# Designing a minibinder for a Paenibacillus protein

The target is a phospholipase C/D domain-containing protein from an unclassified Paenibacillus.

Target sequence: MATWMTHFRIADQMLKSGFKASVPEFVVGHIGPDCGLPDLGTGQFRPPKSVTHFLDADKMIHPDRFLKAFLPEGVDQADAMNPRTAFLIGCYCHLLTDVEWIELQKRKRREPATQALEGTPDRTSRLKSDWYGADFLYLEKEPANIFTRCFSSVRDFPDYLDIFPPGQIQKQIDRIAAYYTGHAFQQDWGGDYEFRFLSPQETAAFVHEVAGKLLGMMSAMERG

Starting binder: MEERLEKLREQAKKLSDEEVKKKVDKLADIVKRLIDNEGDDDEDDQEDAEEIIEYIKYLIYLQQ

Predicted starting complex, target first:
Amino acid sequence: MATWMTHFRIADQMLKSGFKASVPEFVVGHIGPDCGLPDLGTGQFRPPKSVTHFLDADKMIHPDRFLKAFLPEGVDQADAMNPRTAFLIGCYCHLLTDVEWIELQKRKRREPATQALEGTPDRTSRLKSDWYGADFLYLEKEPANIFTRCFSSVRDFPDYLDIFPPGQIQKQIDRIAAYYTGHAFQQDWGGDYEFRFLSPQETAAFVHEVAGKLLGMMSAMERG
Amino acid sequence: MEERLEKLREQAKKLSDEEVKKKVDKLADIVKRLIDNEGDDDEDDQEDAEEIIEYIKYLIYLQQ
């Protein structure tokens, strides 16, 4: 699944390209399906990813099911200036982005560098190191980004989806904000670090391409 | 991932909040089972283990 910062970058690009929405709620919506947290009693996520990402039996994401459940009139009939509606549209965009990210990872998996990781115990962490590295480099180079200017200061966020326990969306906002601003989570991604599996340039291209696709879908649905 | 997990357990031992120490221990046991599971190359289990490790780091961070 795409990183939280990749989702914020797509939201930012959509807004910069003219998508009109209630901004804080739209931006938070782009991480809304990622607001499940580990349950201390079972260690399983609450709610599970099958619920938050509308997974089928084959673990495929179904954004159409989210749309039918929460935006049944269609995005083109939805008032994106309404805060709850902006959040729900953001959640729908998150699911669409994760579908695209899975396809990107399938293509990357066929590359020799990624093939060399097959069967290694640290495969997942080594792939994610590149993904988070691109996030932190972006934050260094783009000080006026939507995470810093908007997301990191969101407080008292409403419980727009009751699949999450009360207050859990705000808990996840706080955690994500701490992850990208806390010194305990940072590494030197610009020094001797070598991107081997997904480059910052490839991440930027993904953001550009997916934001364009989502804008096209939102515009077609809006006009009807 | 075993070494990363043991470092987090050691960090948690230094915390004063007994409830957070118990939370970290429970979550660490779950991660251990995910990485030791038969069919141990299950990508979903590895993904869940990585996500739980990051949540443990956050719980410890909040105590700093």

All structures and binding effects described here come from computation, not experiment.

## Trial 1

What happens when the template, meaning the best binder so far, receives p.Glu50Asp, p.Lys57Arg and p.Tyr58Phe? In the starting binder's third helix, Glu50 rests on target Thr124 and Ser125, Lys57 grazes target Phe185, and Tyr58 lies against target Arg175 and Ala178.

These swaps are predicted to destabilize the complex and are dropped. Binder Asp50 gains a salt bridge to target Lys128, Arg57 hydrogen-bonds to the target's Ala184 backbone, and Phe58 keeps the tyrosine's partners. However, binder Asp48 and Ile52 lose their packing against target Phe45, which may outweigh the gains.

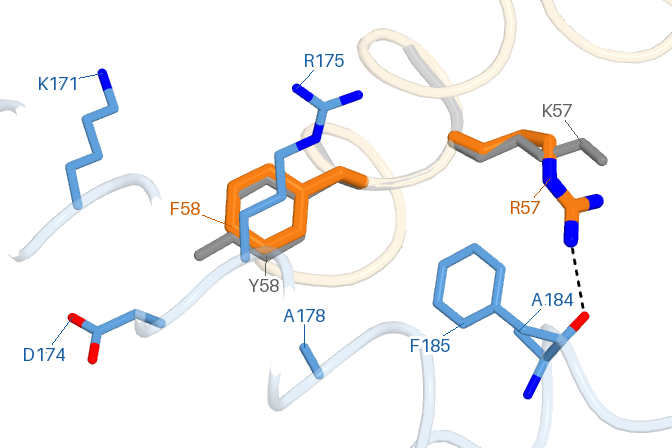
Swaps p.Tyr58Phe and p.Lys57Arg, with old side chains gray and new ones orange, beside target Arg175, Ala178, Ala184 and Phe185 in blue. Only one of the repeated predictions is pictured each time, with dashes for its possible hydrogen bonds; a bond that most other predictions lack is treated as absent in the text.

## Trial 2

How do p.Glu51Ser and p.Tyr55Asn fare? Binder Glu51 contacts target Phe45 and forms a salt bridge with Lys49, while binder Tyr55 sits against target Leu37, Pro38 and Arg175.

The pair is predicted to destabilize the complex greatly. Binder Ser51 makes a backbone hydrogen bond to target Arg175, but Asn55 only skims the ring's former partners, and binder Glu47 and Glu50 lose contacts too. Small polar side chains probably leave this surface poorly covered.

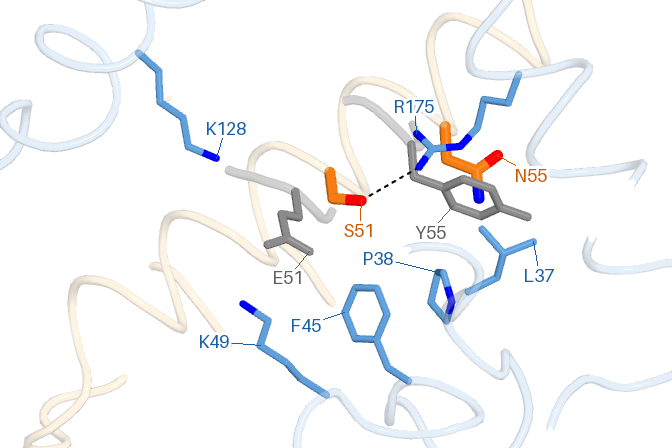
Swaps p.Tyr55Asn and p.Glu51Ser with target Leu37, Pro38, Phe45, Lys49 and Arg175.

## Trial 3

What follows from p.Asp44Glu, p.Tyr58Met and p.Tyr61Ser? Binder Asp44 pairs with target Lys59, and the two tyrosines together cover target Arg175, Ala178 and Phe185.

Strong destabilization is predicted. No reliable binding arrangement emerges, so there are no new contacts to interpret. Losing two broad aromatic surfaces is a plausible cause, though no swap is tested alone.

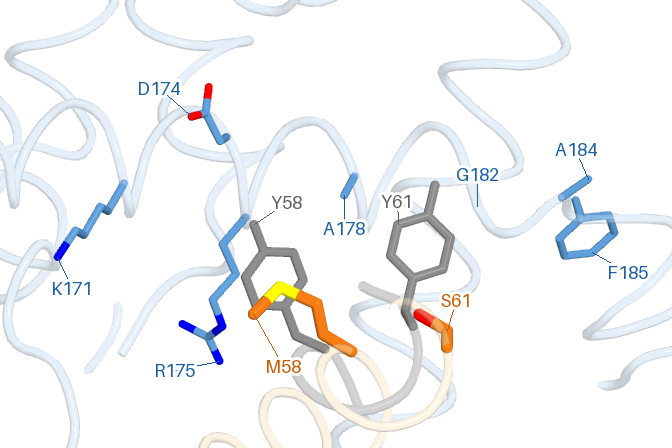
Swaps p.Tyr58Met and p.Tyr61Ser near target Arg175, Ala178 and Phe185.

## Trial 4

What do the charge reversals p.Lys26Asp and p.Glu51Arg do? Lys26, in the binder's second helix, brushes target Leu40, and binder Glu51 meets target Phe45 and Lys49.

Predicted stability is about the same, so the template stays. Binder Asp26 settles against target Leu40, and Arg51 still leans on target Phe45, although binder positions 48 and 51 both lose their salt bridges to target Lys49. Side-chain length may matter more than charge at position 51.

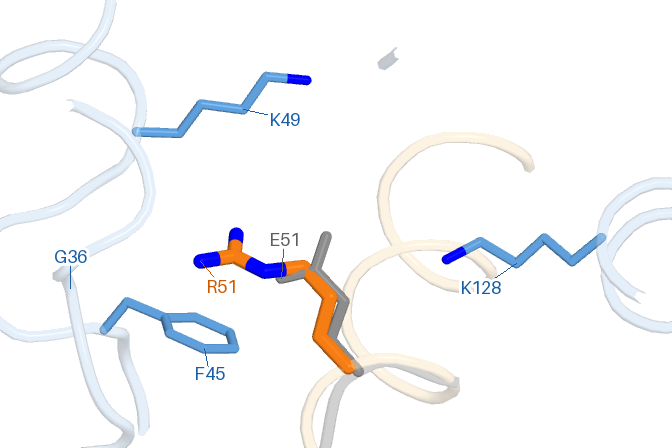
Swap p.Glu51Arg with target Phe45, Lys49 and Lys128.

## Trial 5

How does the second helix respond to p.Leu27Trp and p.Ile30Ala? Binder Leu27 touches target Leu40, and binder Ile30 covers target Gly43.

The combination is predicted to destabilize the complex. Binder Trp27 spreads across target Pro38, Asp39, Leu40 and Gly43, whereas Ala30 makes no lasting contact. Alanine may be too short to reach a glycine, which offers only backbone, or tryptophan may fit awkwardly despite its wider reach.

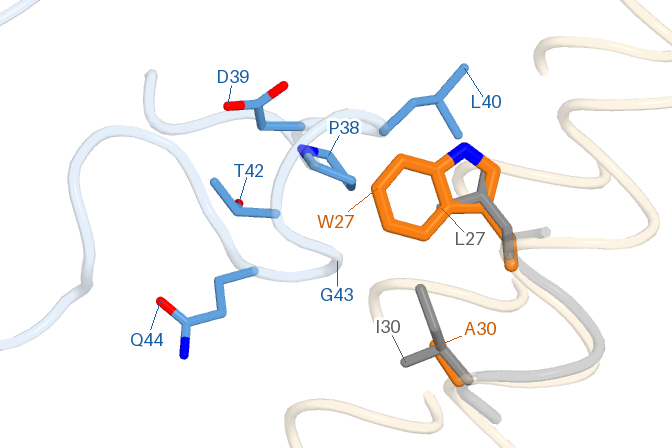
Swaps p.Leu27Trp and p.Ile30Ala beside target Pro38, Asp39, Leu40 and Gly43.

## Trial 6

What is the effect of p.Glu10Lys and p.Tyr55Arg? Glu10, in the binder's first helix, has no regular target partner, while binder Tyr55 meets target Leu37, Pro38 and Arg175.

The swaps are predicted to destabilize the complex severely, and the binder cannot be placed with confidence. Position 55 is the likelier cause, since the swap removes a ring and could bring positive charge beside target Arg175.

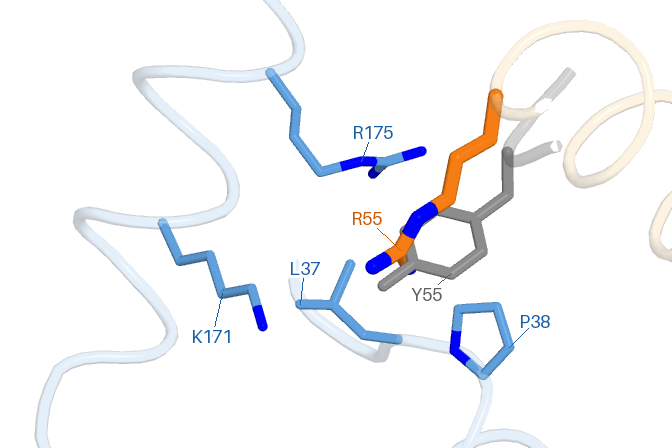
Swap p.Tyr55Arg with target Leu37, Pro38, Lys171 and Arg175.

## Trial 7

Does shortening two acids, through p.Glu43Asp and p.Glu47Asp, make a difference? Early in the third helix, binder Glu43 forms salt bridges with target Arg109 and Arg123 but lies near the target's negative Glu118. Binder Glu47 pairs with target Lys128.

The complex is predicted to be about as stable as before, and neither swap is kept. The aspartates preserve those bridges. Binder Asp43 avoids target Glu118 and Asp47 adds target Lys49, but binder Glu50 and Ile52 lose some packing, perhaps offsetting any benefit.

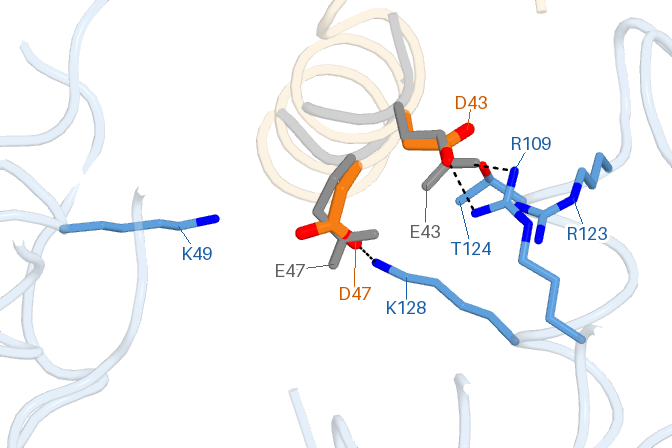
Swaps p.Glu43Asp and p.Glu47Asp among target Lys49, Arg109, Arg123 and Lys128.

## Trial 8

What comes of p.Leu27Lys and p.Tyr58Asp? Binder Leu27 rests on target Leu40, and binder Tyr58 on target Arg175 and Ala178.

A large destabilization is predicted, with no dependable model of the bound state. Both swaps put charge where uncharged side chains were packed, and the cost of stripping water from those charges may be responsible.

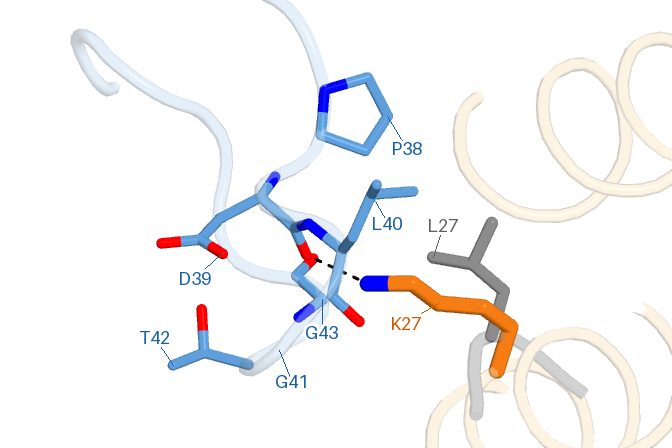
Swap p.Leu27Lys near target Pro38, Asp39 and Leu40.

## Trial 9

How does the template take p.Glu43Asn, p.Asp44Leu and p.Tyr55Phe? The two binder acids pair with target Arg109, Arg123 and Lys59, and the tyrosine contacts target Leu37, Pro38 and Arg175.

Together, the swaps are predicted to destabilize the complex. Binder Phe55 retains the tyrosine's partners, but Asn43 and Leu44 hold no steady contacts. The missing salt bridges are therefore the likelier explanation.

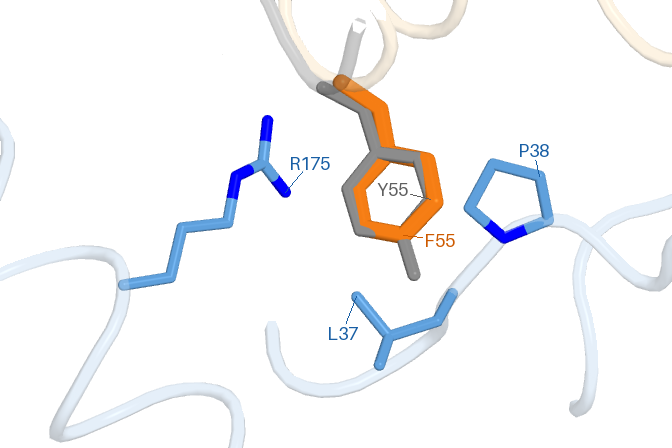
Swap p.Tyr55Phe with target Leu37, Pro38 and Arg175.

## Trial 10

What if p.Glu43Asp comes with p.Glu54Gly? Binder Glu43 bridges target Arg109 and Arg123, while binder Glu54 only grazes target Arg175 and Tyr179.

Predicted stability hardly moves, and the template stands. Binder Asp43 keeps both bridges and Gly54 brushes target Arg175. Binder Glu50 gains packing against target Lys128, and Glu51 a backbone hydrogen bond to target Arg175. The side chain at position 54 seems to contribute little.

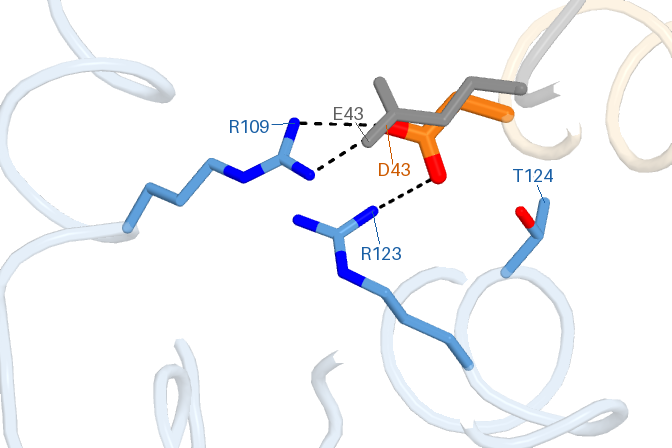
Swap p.Glu43Asp beside target Arg109, Arg123 and Thr124.

## Trial 11

Where do p.Asp44Asn, p.Glu54Asp and p.Lys57Pro lead? Binder Asp44 pairs with target Lys59, Glu54 skims target Arg175 and Tyr179, and Lys57 skims target Phe185.

This set is predicted to destabilize the complex sharply. Binder Pro57 lies against target Phe185, but Asn44 and Asp54 make only glancing contacts, and the salt bridges from binder positions 44, 47 and 48 disappear. Proline cannot donate a backbone hydrogen bond and may distort the third helix, compounding the lost charge.

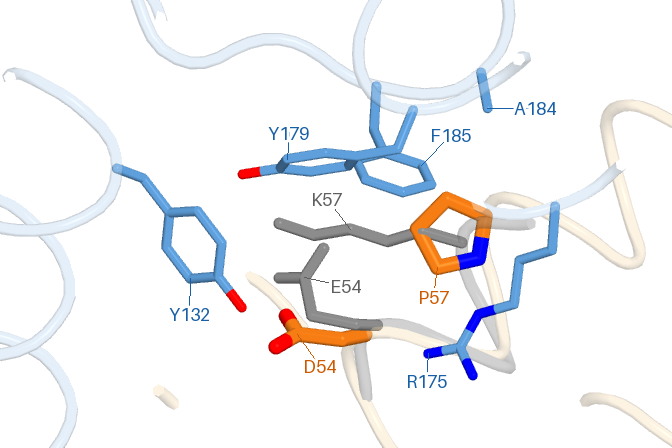
Swaps p.Glu54Asp and p.Lys57Pro with target Tyr132, Arg175, Tyr179 and Phe185.

## Trial 12

What results from p.Glu50Lys with p.Tyr55Phe? Binder Glu50 touches target Thr124 and Ser125, and binder Tyr55 meets target Leu37, Pro38 and Arg175.

The prediction is a strongly destabilized complex. Binder Phe55 keeps its partners, but Lys50 scarcely reaches target Thr124, and the binder shifts, losing salt bridges to target Arg109 and Lys49. A positive charge probably suits the neighborhood of target Lys128 poorly.

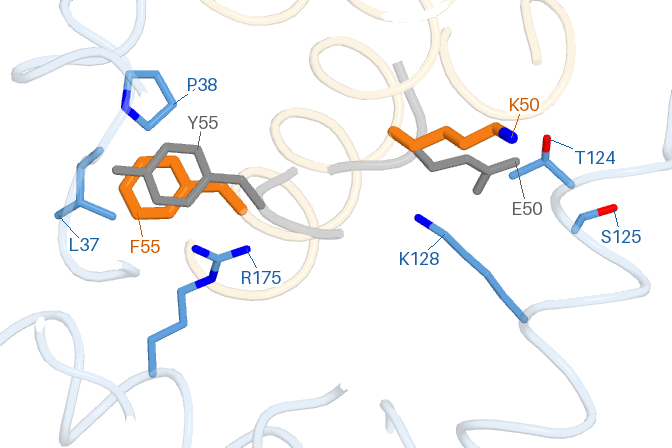
Swaps p.Tyr55Phe and p.Glu50Lys near target Pro38, Thr124, Ser125, Lys128 and Arg175.

## Trial 13

How do p.Glu43Arg, p.Glu50Asp and p.Glu54Phe act together? Binder Glu43 bridges target Arg109 and Arg123, Glu50 rests on target Thr124 and Ser125, and Glu54 brushes target Arg175 and Tyr179.

They are predicted to destabilize the complex greatly. Binder Arg43 pairs with target Glu118, Asp50 pairs with target Lys128, and Phe54 meets target Tyr132. Yet Arg43 also sits close to both target arginines, and replacing attraction with repulsion there probably overwhelms the gains.

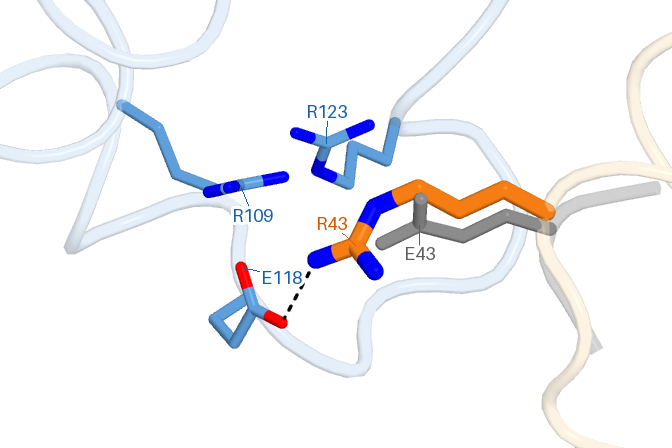
Swap p.Glu43Arg among target Arg109, Glu118 and Arg123.

## Trial 14

What do p.Lys26Tyr, p.Leu27Trp and p.Gln46Asp bring? Binder Leu27 leans on target Leu40, which binder Lys26 just reaches. Binder Gln46 lightly touches target Pro121 and Thr124.

Severe destabilization is predicted, and the binder's placement is too uncertain for contacts to explain it. Two adjacent bulky rings might crowd the target loop carrying Leu40.

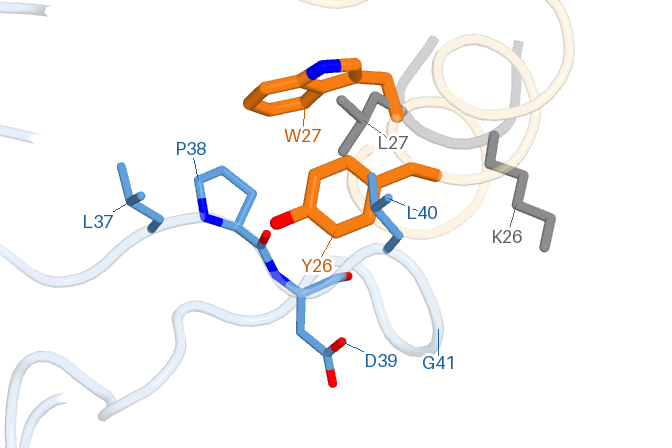
Swaps p.Lys26Tyr and p.Leu27Trp, laid onto the template's pose, beside target Pro38, Asp39, Leu40 and Gly41.

## Trial 15

What changes with p.Asp40Tyr and p.Asp48His? Asp40, in a binder loop, has no consistent target contact. Asp48, in the third helix, touches target Phe45 and pairs with target Lys49.

These swaps are predicted to stabilize the complex, and both enter the template. Binder Tyr40 lies against target Pro121, while His48 contacts target Phe45 and hydrogen-bonds to the target's Gly43 backbone. Binder Ile30, Asp41 and Gln46 gain contacts with target Thr42, Gly119 and Thr120, respectively, although binder Ile52 loses its packing against target Phe45. Aromatic rings often sit well on proline, and the new hydrogen bonds may also help, but neither swap can be credited alone.

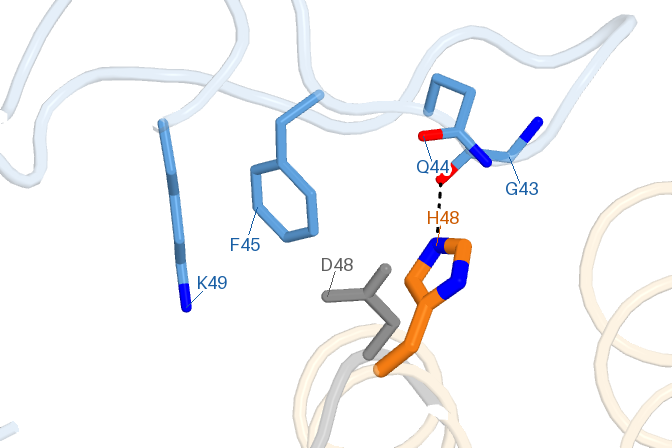
Swap p.Asp48His with target Gly43, Gln44, Phe45 and Lys49.

## Trial 16

How does the updated template respond to p.Asp17Asn, p.Lys23Asp and p.Ile52Leu? Binder loop residue Asp17 has no steady partner, Lys23 in the second helix touches target Leu40, and Ile52 in the third now only grazes target Gly43.

Further stabilization is predicted, so all three are carried forward. Binder Leu52 nestles against target Pro38, Gly43 and Phe45. Binder Asn17 remains unengaged, Asp23 still meets target Leu40, and Tyr55 gives up target Leu37. Leucine branches farther from the backbone than isoleucine and may fit this nonpolar patch better, though the charge changes could also contribute.

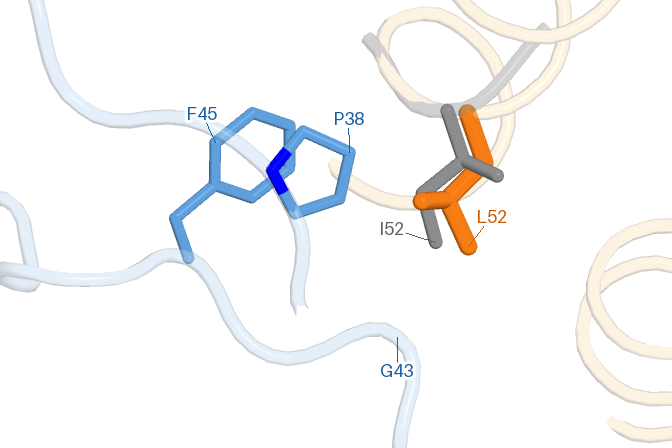
Swap p.Ile52Leu beside target Pro38, Gly43 and Phe45.

## Trial 17

What happens with p.Lys26Gln and p.Glu43Asp? Binder Lys26 brushes target Leu40, and binder Glu43 bridges target Arg109 and Arg123 near Glu118.

Predicted stability is essentially unchanged, and the template is retained. Binder Gln26 skims target Leu40 and Gly41, while Asp43 keeps both bridges and avoids target Glu118. Either acid again seems adequate at position 43.

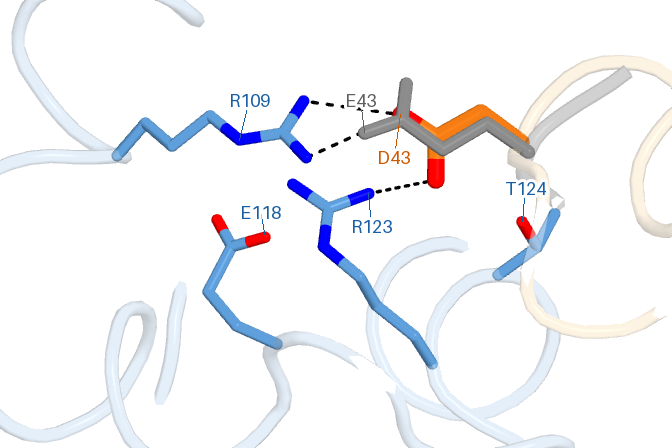
Swap p.Glu43Asp with target Arg109, Glu118 and Arg123.

## What the predictions favor

The best design comes from trial 16. It carries p.Asp17Asn, p.Lys23Asp, p.Asp40Tyr, p.Asp48His and p.Ile52Leu, has a confidently modelled interface, and is predicted to form a more stable complex than the starting binder.

Final binder: MEERLEKLREQAKKLSNEEVKKDVDKLADIVKRLIDNEGYDDEDDQEHAEELIEYIKYLIYLQQ

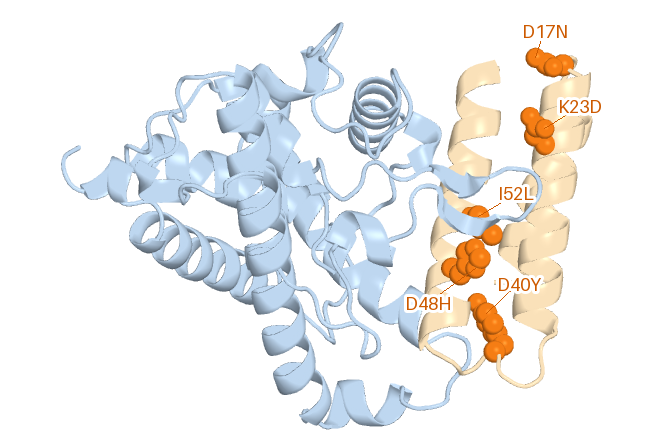
The whole final complex, with the target pale blue, the binder pale orange and side chains that differ from the start as orange spheres.

The predictions favor a binder whose third helix pairs acids with the target's basic residues. Binder position 43 suits glutamate or aspartate facing target Arg109 and Arg123. Binder Asp44 serves target Lys59, and an acid at 47 serves target Lys49 and Lys128.

Packing carries much of the rest. The favored design sets binder Leu52 on target Pro38, Gly43 and Phe45, with a long side chain at 51 alongside. Aromatic rings at binder positions 55, 58 and 61 cover target Pro38, Arg175, Ala178 and Phe185, while binder Leu27 and Ile30 fit the target stretch from Leu40 to Gly43. Binder Tyr40 and His48 are favored as a pair, reaching target Pro121 and the Gly43 backbone, and binder Gln46 hydrogen-bonds to the target loop around Pro121.

Because the swaps come in groups, the cautions are inferences. The predictions argue against positive charge at binder positions 43, 50 and 55, neutralizing 43 and 44 together, and replacing the third helix's contacting rings with nonaromatic residues. Proline within that helix, and tryptophan or lysine at 27, also appear best avoided.